Client: The target is the periplasmic heavy metal sensor from Gammaproteobacteria.

Target sequence: MKKIVCSALMLLFAFGSVHAADMDKAKLMAAVKHAHPLPNLMRVIVKNQDMLALSEEQKQSVADWMEKHRPIVKELAMSIRDGEKALHEAALNGATKEEMMAKLDELLKKRREIAELKIDCRDTMRNLLGYDKLQEVLELYKDM

Starting minibinder sequence: SEEDLERFEDLLIEALIILDWMGYDVESEFDEIVDVFYKAFLEDGILNPEFDSDDLVDAWLNRN

The two are predicted to dock like this:
Amino acid sequence: MKKIVCSALMLLFAFGSVHAADMDKAKLMAAVKHAHPLPNLMRVIVKNQDMLALSEEQKQSVADWMEKHRPIVKELAMSIRDGEKALHEAALNGATKEEMMAKLDELLKKRREIAELKIDCRDTMRNLLGYDKLQEVLELYKDM
Amino acid sequence: SEEDLERFEDLLIEALIILDWMGYDVESEFDEIVDVFYKAFLEDGILNPEFDSDDLVDAWLNRN
């Protein structure tokens, strides 16, 4: 009776938690959007793989590239979130301008790195999908 | 416990950011994604301090 009974009971208790998460959805989506530095072309690609007529090899190459870079994205996104919290606390706890500017410099460096990764992602998708299919992705994004 | 819920909320945000970056429509799929995440956390995460946001992402990717 390992975790199935406990999972069912926790689902019953989490019913209120799922509702609370629904009430906080806008805050969570704002956090997700804040972490994403440039237009999310990958969402357009993943959602429209059939309309874009991606071959199975192209679909796999896109998935492989994203899995390869998933750890880098996780590290950068988490470092930015932690750095923003630290800067916020420093401001509330009387840090000097010099201390706060040093923290901000580190954040801006991480923001630059994650934006560069996103630019490299776009250019890699152009190489994997071809120019014409990337242009379709851009047009689909603009019509969203 | 409250510590477990706070830990889950932190992992939830991290995993949503990763999924969004990978191209998943986390807003449209929000309720299903959170349900998958919560079940994975209850089954494998509560007693494993090394369970992290990658385990949540994998739970979604391997949900079938």

Consultant: All the structures and outcomes here are computed predictions, untested by experiment.

Client: What does E27A do, in the loop after the binder's first helix?

Consultant: It is predicted to be tolerated, with no real gain, so the parent sequence stays. Binder Glu27 rests against target Met29 and makes a backbone hydrogen bond to target Lys25. Alanine gives up the packing but keeps the bond, which suggests that the long side chain is dispensable.

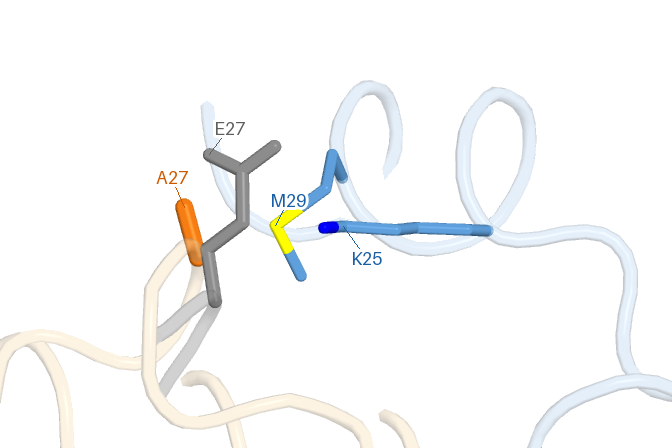
E27A beside target Lys25 and Met29, with the old side chain gray, the new one orange and target residues blue. Throughout, dashed lines are the polar contacts of just the one model drawn; some don't hold up in repeat predictions, and the text doesn't count them.

Client: And D35Y, in the second helix?

Consultant: Predicted binding is about the same, and the change is not kept. Neither aspartate nor tyrosine holds a lasting contact with the target, although the binder's pose shifts.

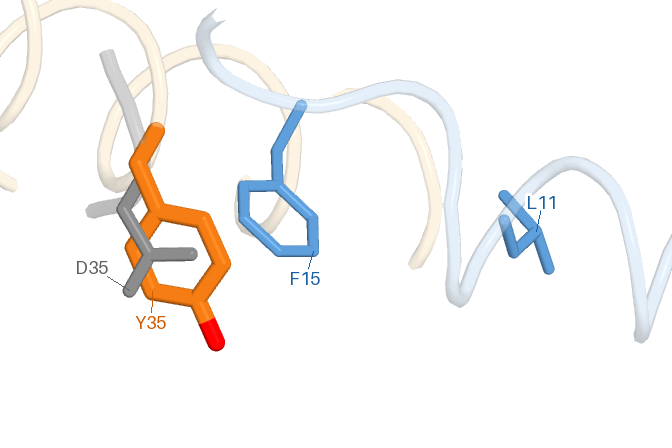
D35Y, with target Leu11 and Phe15.

Client: What about M22F, in the first helix?

Consultant: This too is predicted to be tolerated, and is not adopted. Binder Met22 lies against target Arg70, and the larger ring also reaches Met66 and Glu67. However, the pose moves and binder Asp20 loses its hydrogen bond to target His36, so gains and losses may cancel.

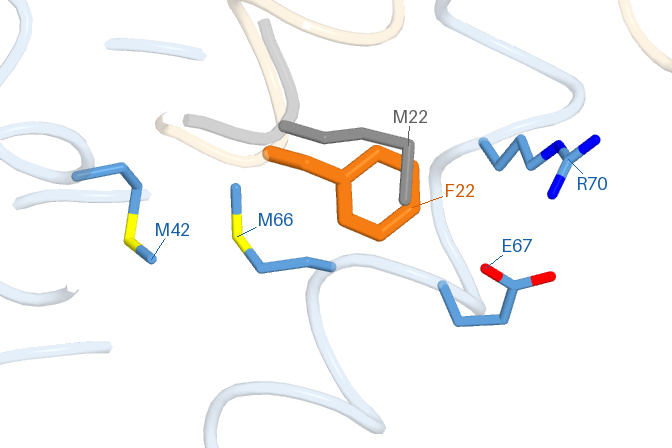
M22F among target Met42, Met66, Glu67 and Arg70.

Client: Back in the loop, how does E27L fare?

Consultant: The variant is predicted to bind more weakly and is dropped. Leucine preserves the packing against target Met29 but loses the backbone hydrogen bond to Lys25. Alanine does the reverse without penalty, so in this parent sequence the bond seems to matter more than the packing.

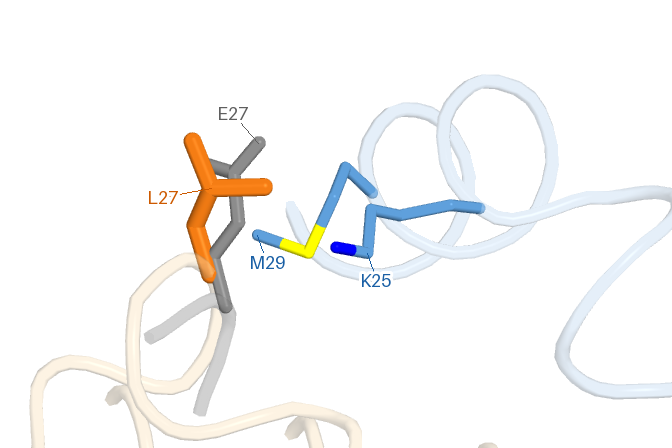
E27L near target Lys25 and Met29.

Client: What happens with I18R, in the first helix?

Consultant: It is predicted to be severely damaging, so isoleucine stays. Binder Ile18 nestles against target Arg70 and Lys74, whose long hydrocarbon stems can accommodate a nonpolar neighbor. Arginine brings a positive charge close to both, and repulsion is the likely cost.

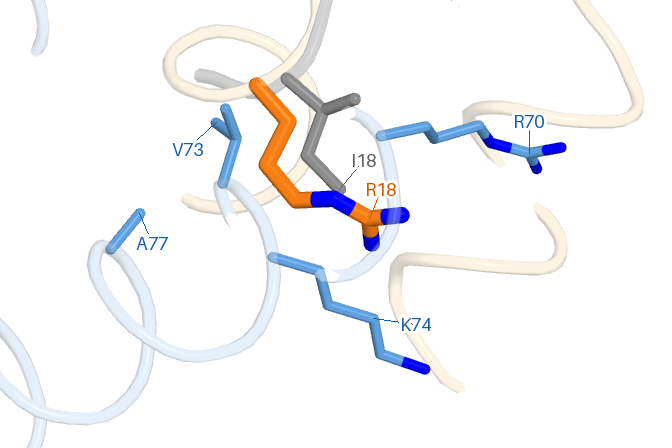
I18R with target Arg70, Val73, Lys74 and Ala77.

Client: And I13E, in the same helix?

Consultant: This design is predicted to bind more tightly and becomes the parent sequence. Binder Ile13 touches target Leu28 and Arg81, whereas glutamate touches Leu28 and Ala31 in a shifted pose. Binder Glu14 now leans on target Arg81 and forms a salt bridge with Lys85, while binder Leu12 reaches target Leu28. Extra negative charge plausibly suits this basic neighborhood, though the benefit may come through the rearrangement.

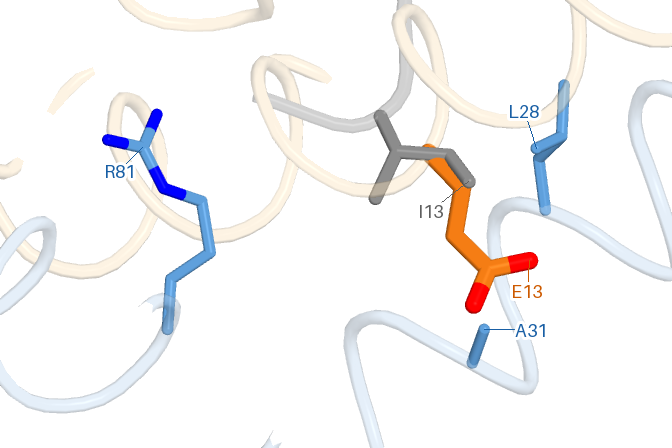
I13E with target Leu28, Ala31 and Arg81.

Client: With Glu13 in place, what does F37L do in the second helix?

Consultant: The prediction is essentially unchanged, and so is the parent sequence. Neither side chain has a stable partner on the target. The pose shifts, trading some contacts elsewhere for others.

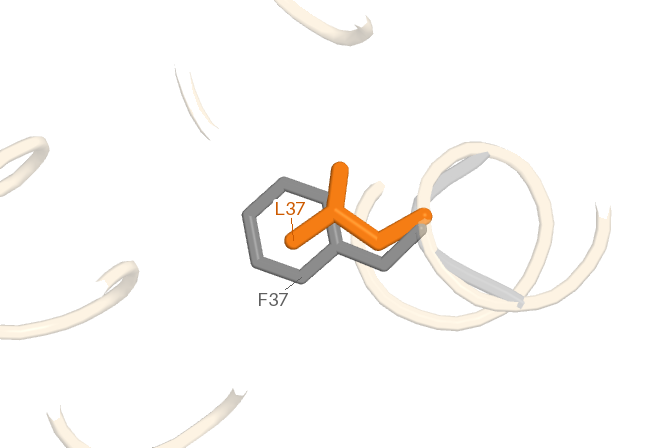
F37L, with the old binder laid onto the new pose and no target residue near enough to draw.

Client: How about K39R, also in the second helix?

Consultant: It is predicted to be tolerated, without earning a place. The swap conserves the positive charge, and neither residue engages the target consistently.

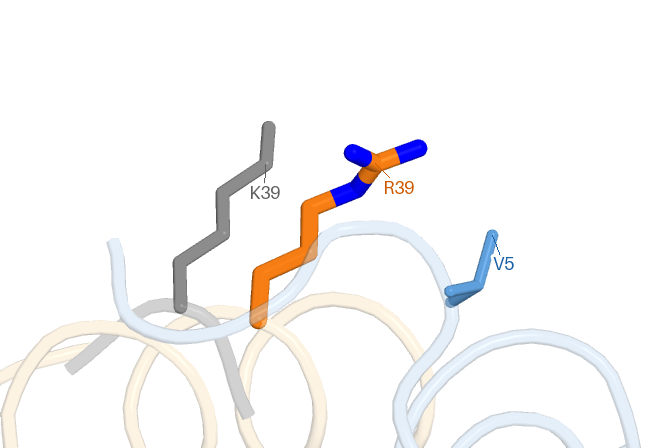
K39R, with target Val5.

Client: What comes of D35T?

Consultant: Weaker binding is predicted, so aspartate remains. Neither residue has a persistent target contact, leaving no direct explanation. Threonine branches close to the backbone and is often unfavorable in helices, which might contribute to the accompanying shift in pose.

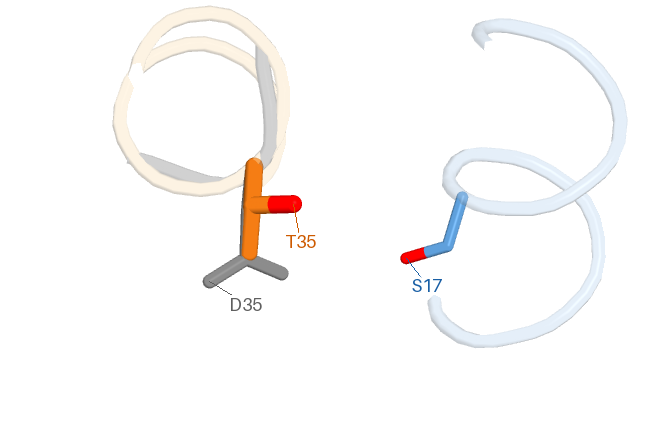
D35T and target Ser17, with the old binder superimposed on the new pose.

Client: The next trial combines L5F, K39I and S53T, one in each helix. How does it do?

Consultant: Together they are predicted to be tolerated, and none is carried forward. Binder positions 5 and 39 have no regular target partner before or after. Binder Ser53 hydrogen-bonds to target Arg81, while threonine instead sits against Met78. That could be an even exchange, but the individual effects cannot be separated.

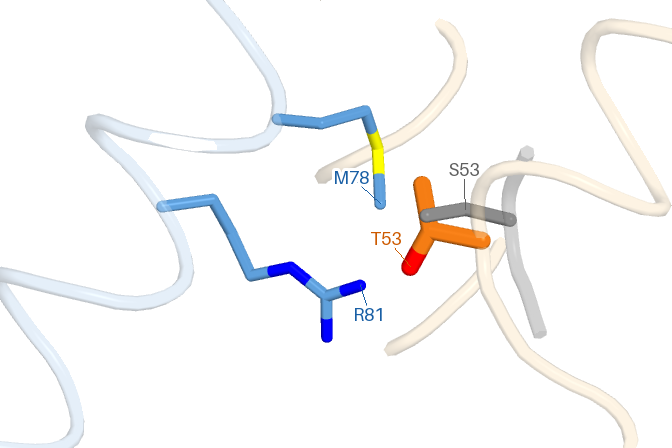
S53T beside target Met78 and Arg81.

Client: And I17V, L42A and V57A, again one per helix?

Consultant: That set is predicted to bind much more weakly and is discarded. Binder Ile17 fits against target Val32 and Ala35. In the altered pose, the smaller valine keeps Val32 but trades Ala35 for Ala77 and Met78. Shortening binder Val57 removes its contact with target Lys74, while position 42 has no firm contact either way. All three changes remove hydrophobic bulk, which could loosen the interface or the binder's own fold.

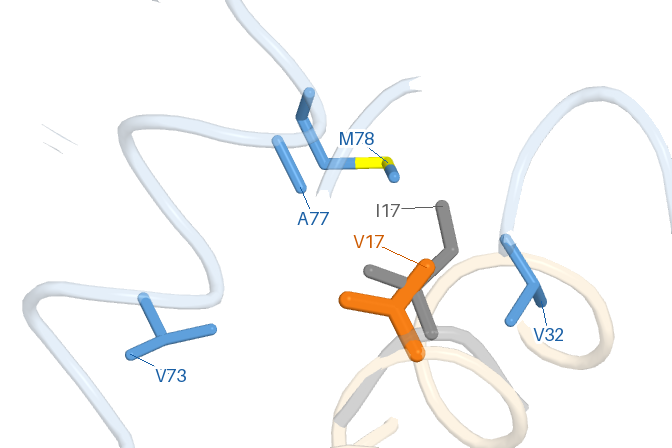
I17V with target Val32, Val73, Ala77 and Met78, the old binder overlaid on the new pose.

Client: What about the loop changes Y24F and D52L, with S53V in the third helix?

Consultant: The combination is predicted to be damaging and is left behind. Phenylalanine retains binder Tyr24's backbone bond to target Asn40 and its packing against Arg70, but lacks the hydroxyl to hydrogen-bond with that arginine. Valine likewise loses binder Ser53's bond to target Arg81, and leucine loses binder Asp52's glancing contact there. Stripping polar partners from these arginines probably hurts, though no single change can be blamed.

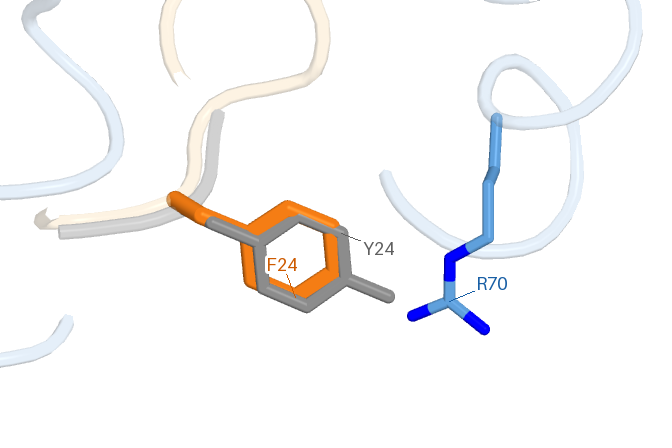
Y24F next to target Arg70.

Client: How do L16I in the first helix, D25Y in the loop and D35M in the second helix fare together?

Consultant: Binding is predicted to be far weaker, so the parent sequence stands. Binder Leu16 contacts target Leu28, and binder Asp25 forms a salt bridge with target Arg43. Their replacements hold neither interaction, and position 35 remains unengaged. The pose also moves, parting binder Ile17 from target Val32. Lost packing and lost charge pairing may both contribute.

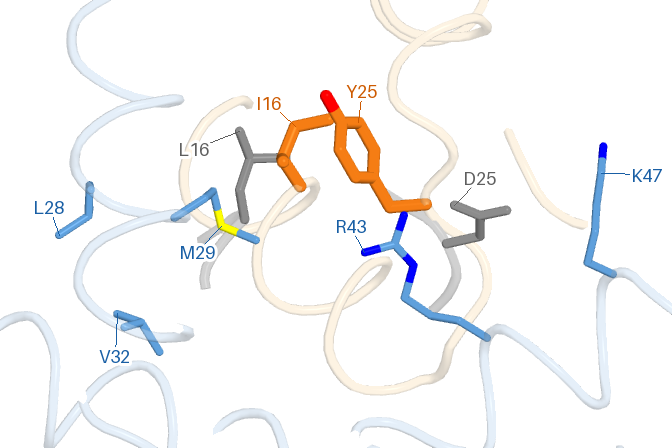
D25Y and L16I with target Leu28, Met29, Val32, Arg43 and Lys47.

Client: What does E13G do?

Consultant: It is predicted to be highly damaging, and Glu13 is retained. Glutamate lies against target Leu28 and Ala31, whereas glycine only grazes Leu28 and the pose changes. Having no side chain, glycine offers little packing surface and may also destabilize the first helix.

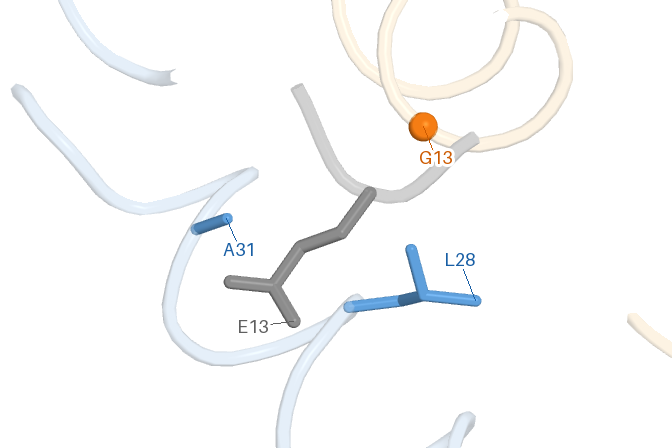
E13G near target Leu28 and Ala31.

Client: And Y24P, in the loop?

Consultant: This variant is predicted to bind far more weakly and is set aside. Proline loses everything binder Tyr24 provides: the backbone hydrogen bond to target Asn40, and both the bond and the packing with Arg70. Its rigid ring and missing amide hydrogen probably disrupt the loop's fit.

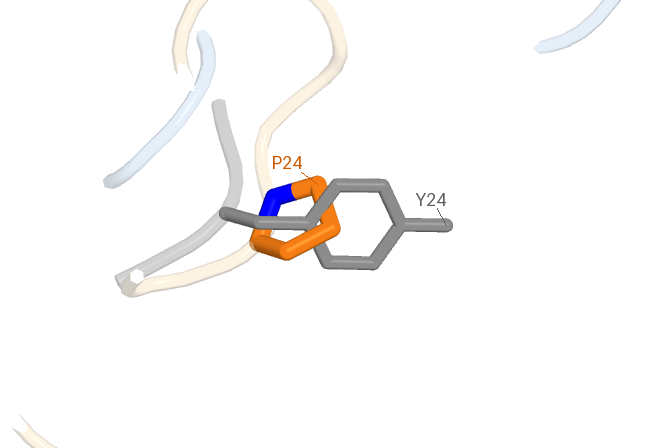
Y24P, with the old binder placed on the new pose and no target residue within drawing range.

Client: What about E14P, in the first helix?

Consultant: The change is predicted to be damaging, so it is not kept. Binder Glu14's packing against target Arg81 and salt bridge with Lys85 give way to a contact with Met78 as the pose shifts. Both the missing charge and proline's tendency to distort helices are plausible causes.

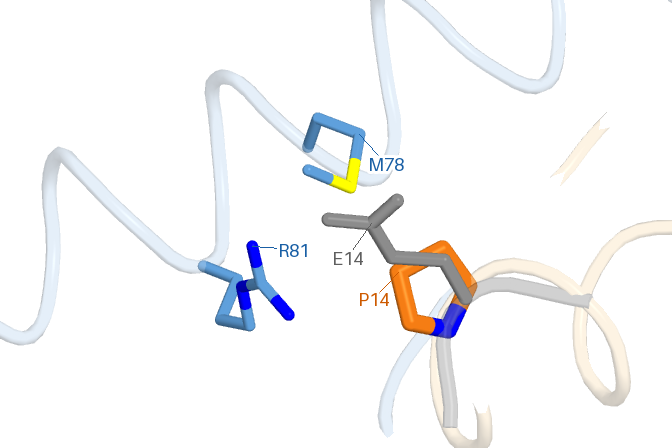
E14P with target Met78 and Arg81, the old binder laid over the new pose.

Client: How does M22L do alongside S28E and D35E in the second helix?

Consultant: They are predicted to be tolerated, leaving the parent sequence as it is. Leucine preserves binder Met22's packing against target Arg70, Val73 and Lys74, but not its backbone bond to Arg70. Binder Glu28 replaces serine's hydrogen bond to target Lys47 with a salt bridge, and binder Glu35 merely brushes target His19. These look like roughly equivalent interactions.

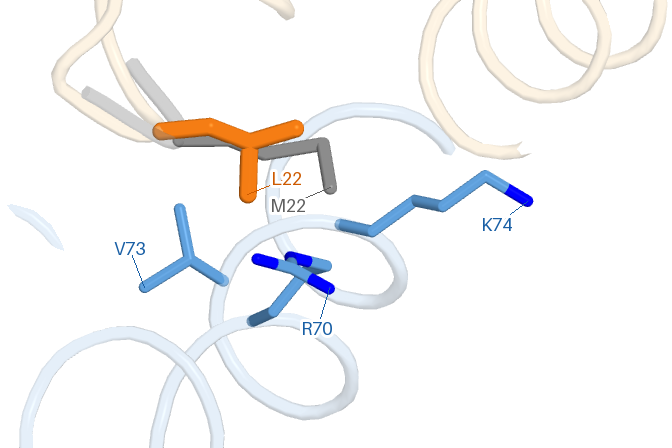
M22L against target Arg70, Val73 and Lys74.

Client: And S1G at the amino terminus, with E9K and W21F in the first helix?

Consultant: This set is predicted to be advantageous, and all three enter the parent sequence. Binder Trp21 contacts target Ala35, His36, Ala77, Ile80, Arg111 and Ile114. Phenylalanine keeps Ala35, His36 and Ile114 and exchanges the others for Pro37, Val73 and Lys118, perhaps fitting this largely nonpolar pocket more comfortably. E9K removes a negative charge near target Asp24, which may relieve repulsion, while position 1 has no steady partner. In the shifted pose, binder Glu13 and Glu14 both form salt bridges with target Arg81. The credit cannot be assigned to any one change.

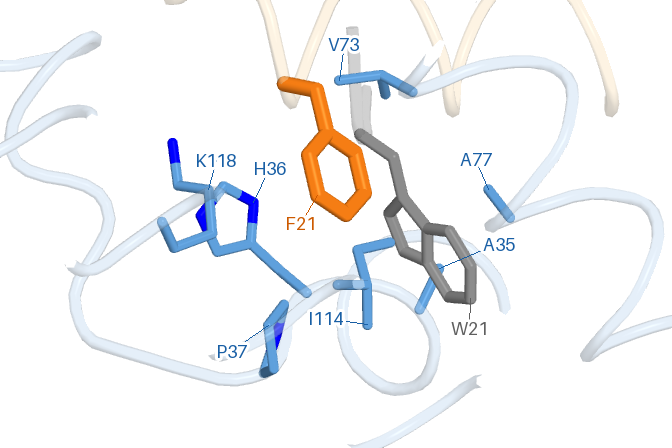
W21F among target Ala35, His36, Pro37, Val73, Ala77, Ile114 and Lys118.

Client: Which design is best overall?

Consultant: The one carrying S1G, E9K, I13E and W21F. It is predicted to bind much more tightly than the starting design, with a confidently modelled interface.

Final sequence: GEEDLERFKDLLEEALIILDFMGYDVESEFDEIVDVFYKAFLEDGILNPEFDSDDLVDAWLNRN

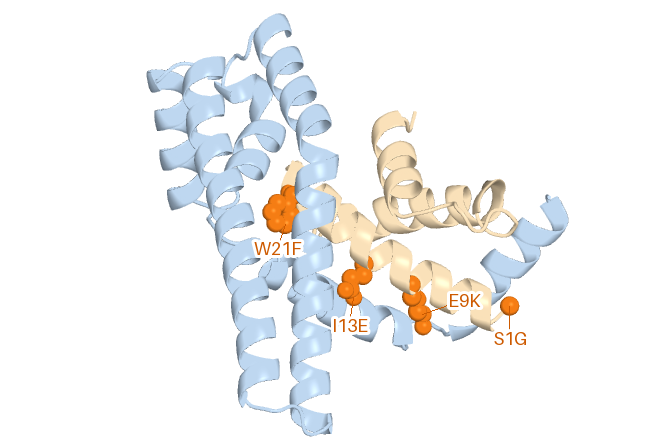
The whole final complex, with the target pale blue, the binder pale orange and side chains that differ from the start as orange spheres.

Client: So what does this target want from a binder?

Consultant: The predictions favor a first helix that presents a hydrophobic face edged with acids. Binder Leu12 and Leu16 cover target Leu28, binder Ile17 meets target Val32, Ala35 and Met78, and an aromatic ring at binder position 21 occupies the pocket by target His36 and Ile114. Nonpolar Ile18 suits the stems of target Arg70 and Lys74, while binder position 22 accepts several hydrophobic side chains.

Around that face, the favored design pairs binder Glu13 and Glu14 with target Arg81, and binder Asp52, Asp54 and Asp58 with the target's Arg70 and Lys74 patch. Binder Asp20 hydrogen-bonds to target His36 and Asn40. In the binder's loop, Tyr24 and Asp25 appear worth preserving, although the evidence for Asp25 comes from a combined trial.

The predictions argue against a positive charge at binder position 18, glycine at 13, proline at 14 or 24, leucine at 27 and threonine at 35. They also discourage trimming several hydrophobic side chains at once or removing the polar partners of the target's arginines.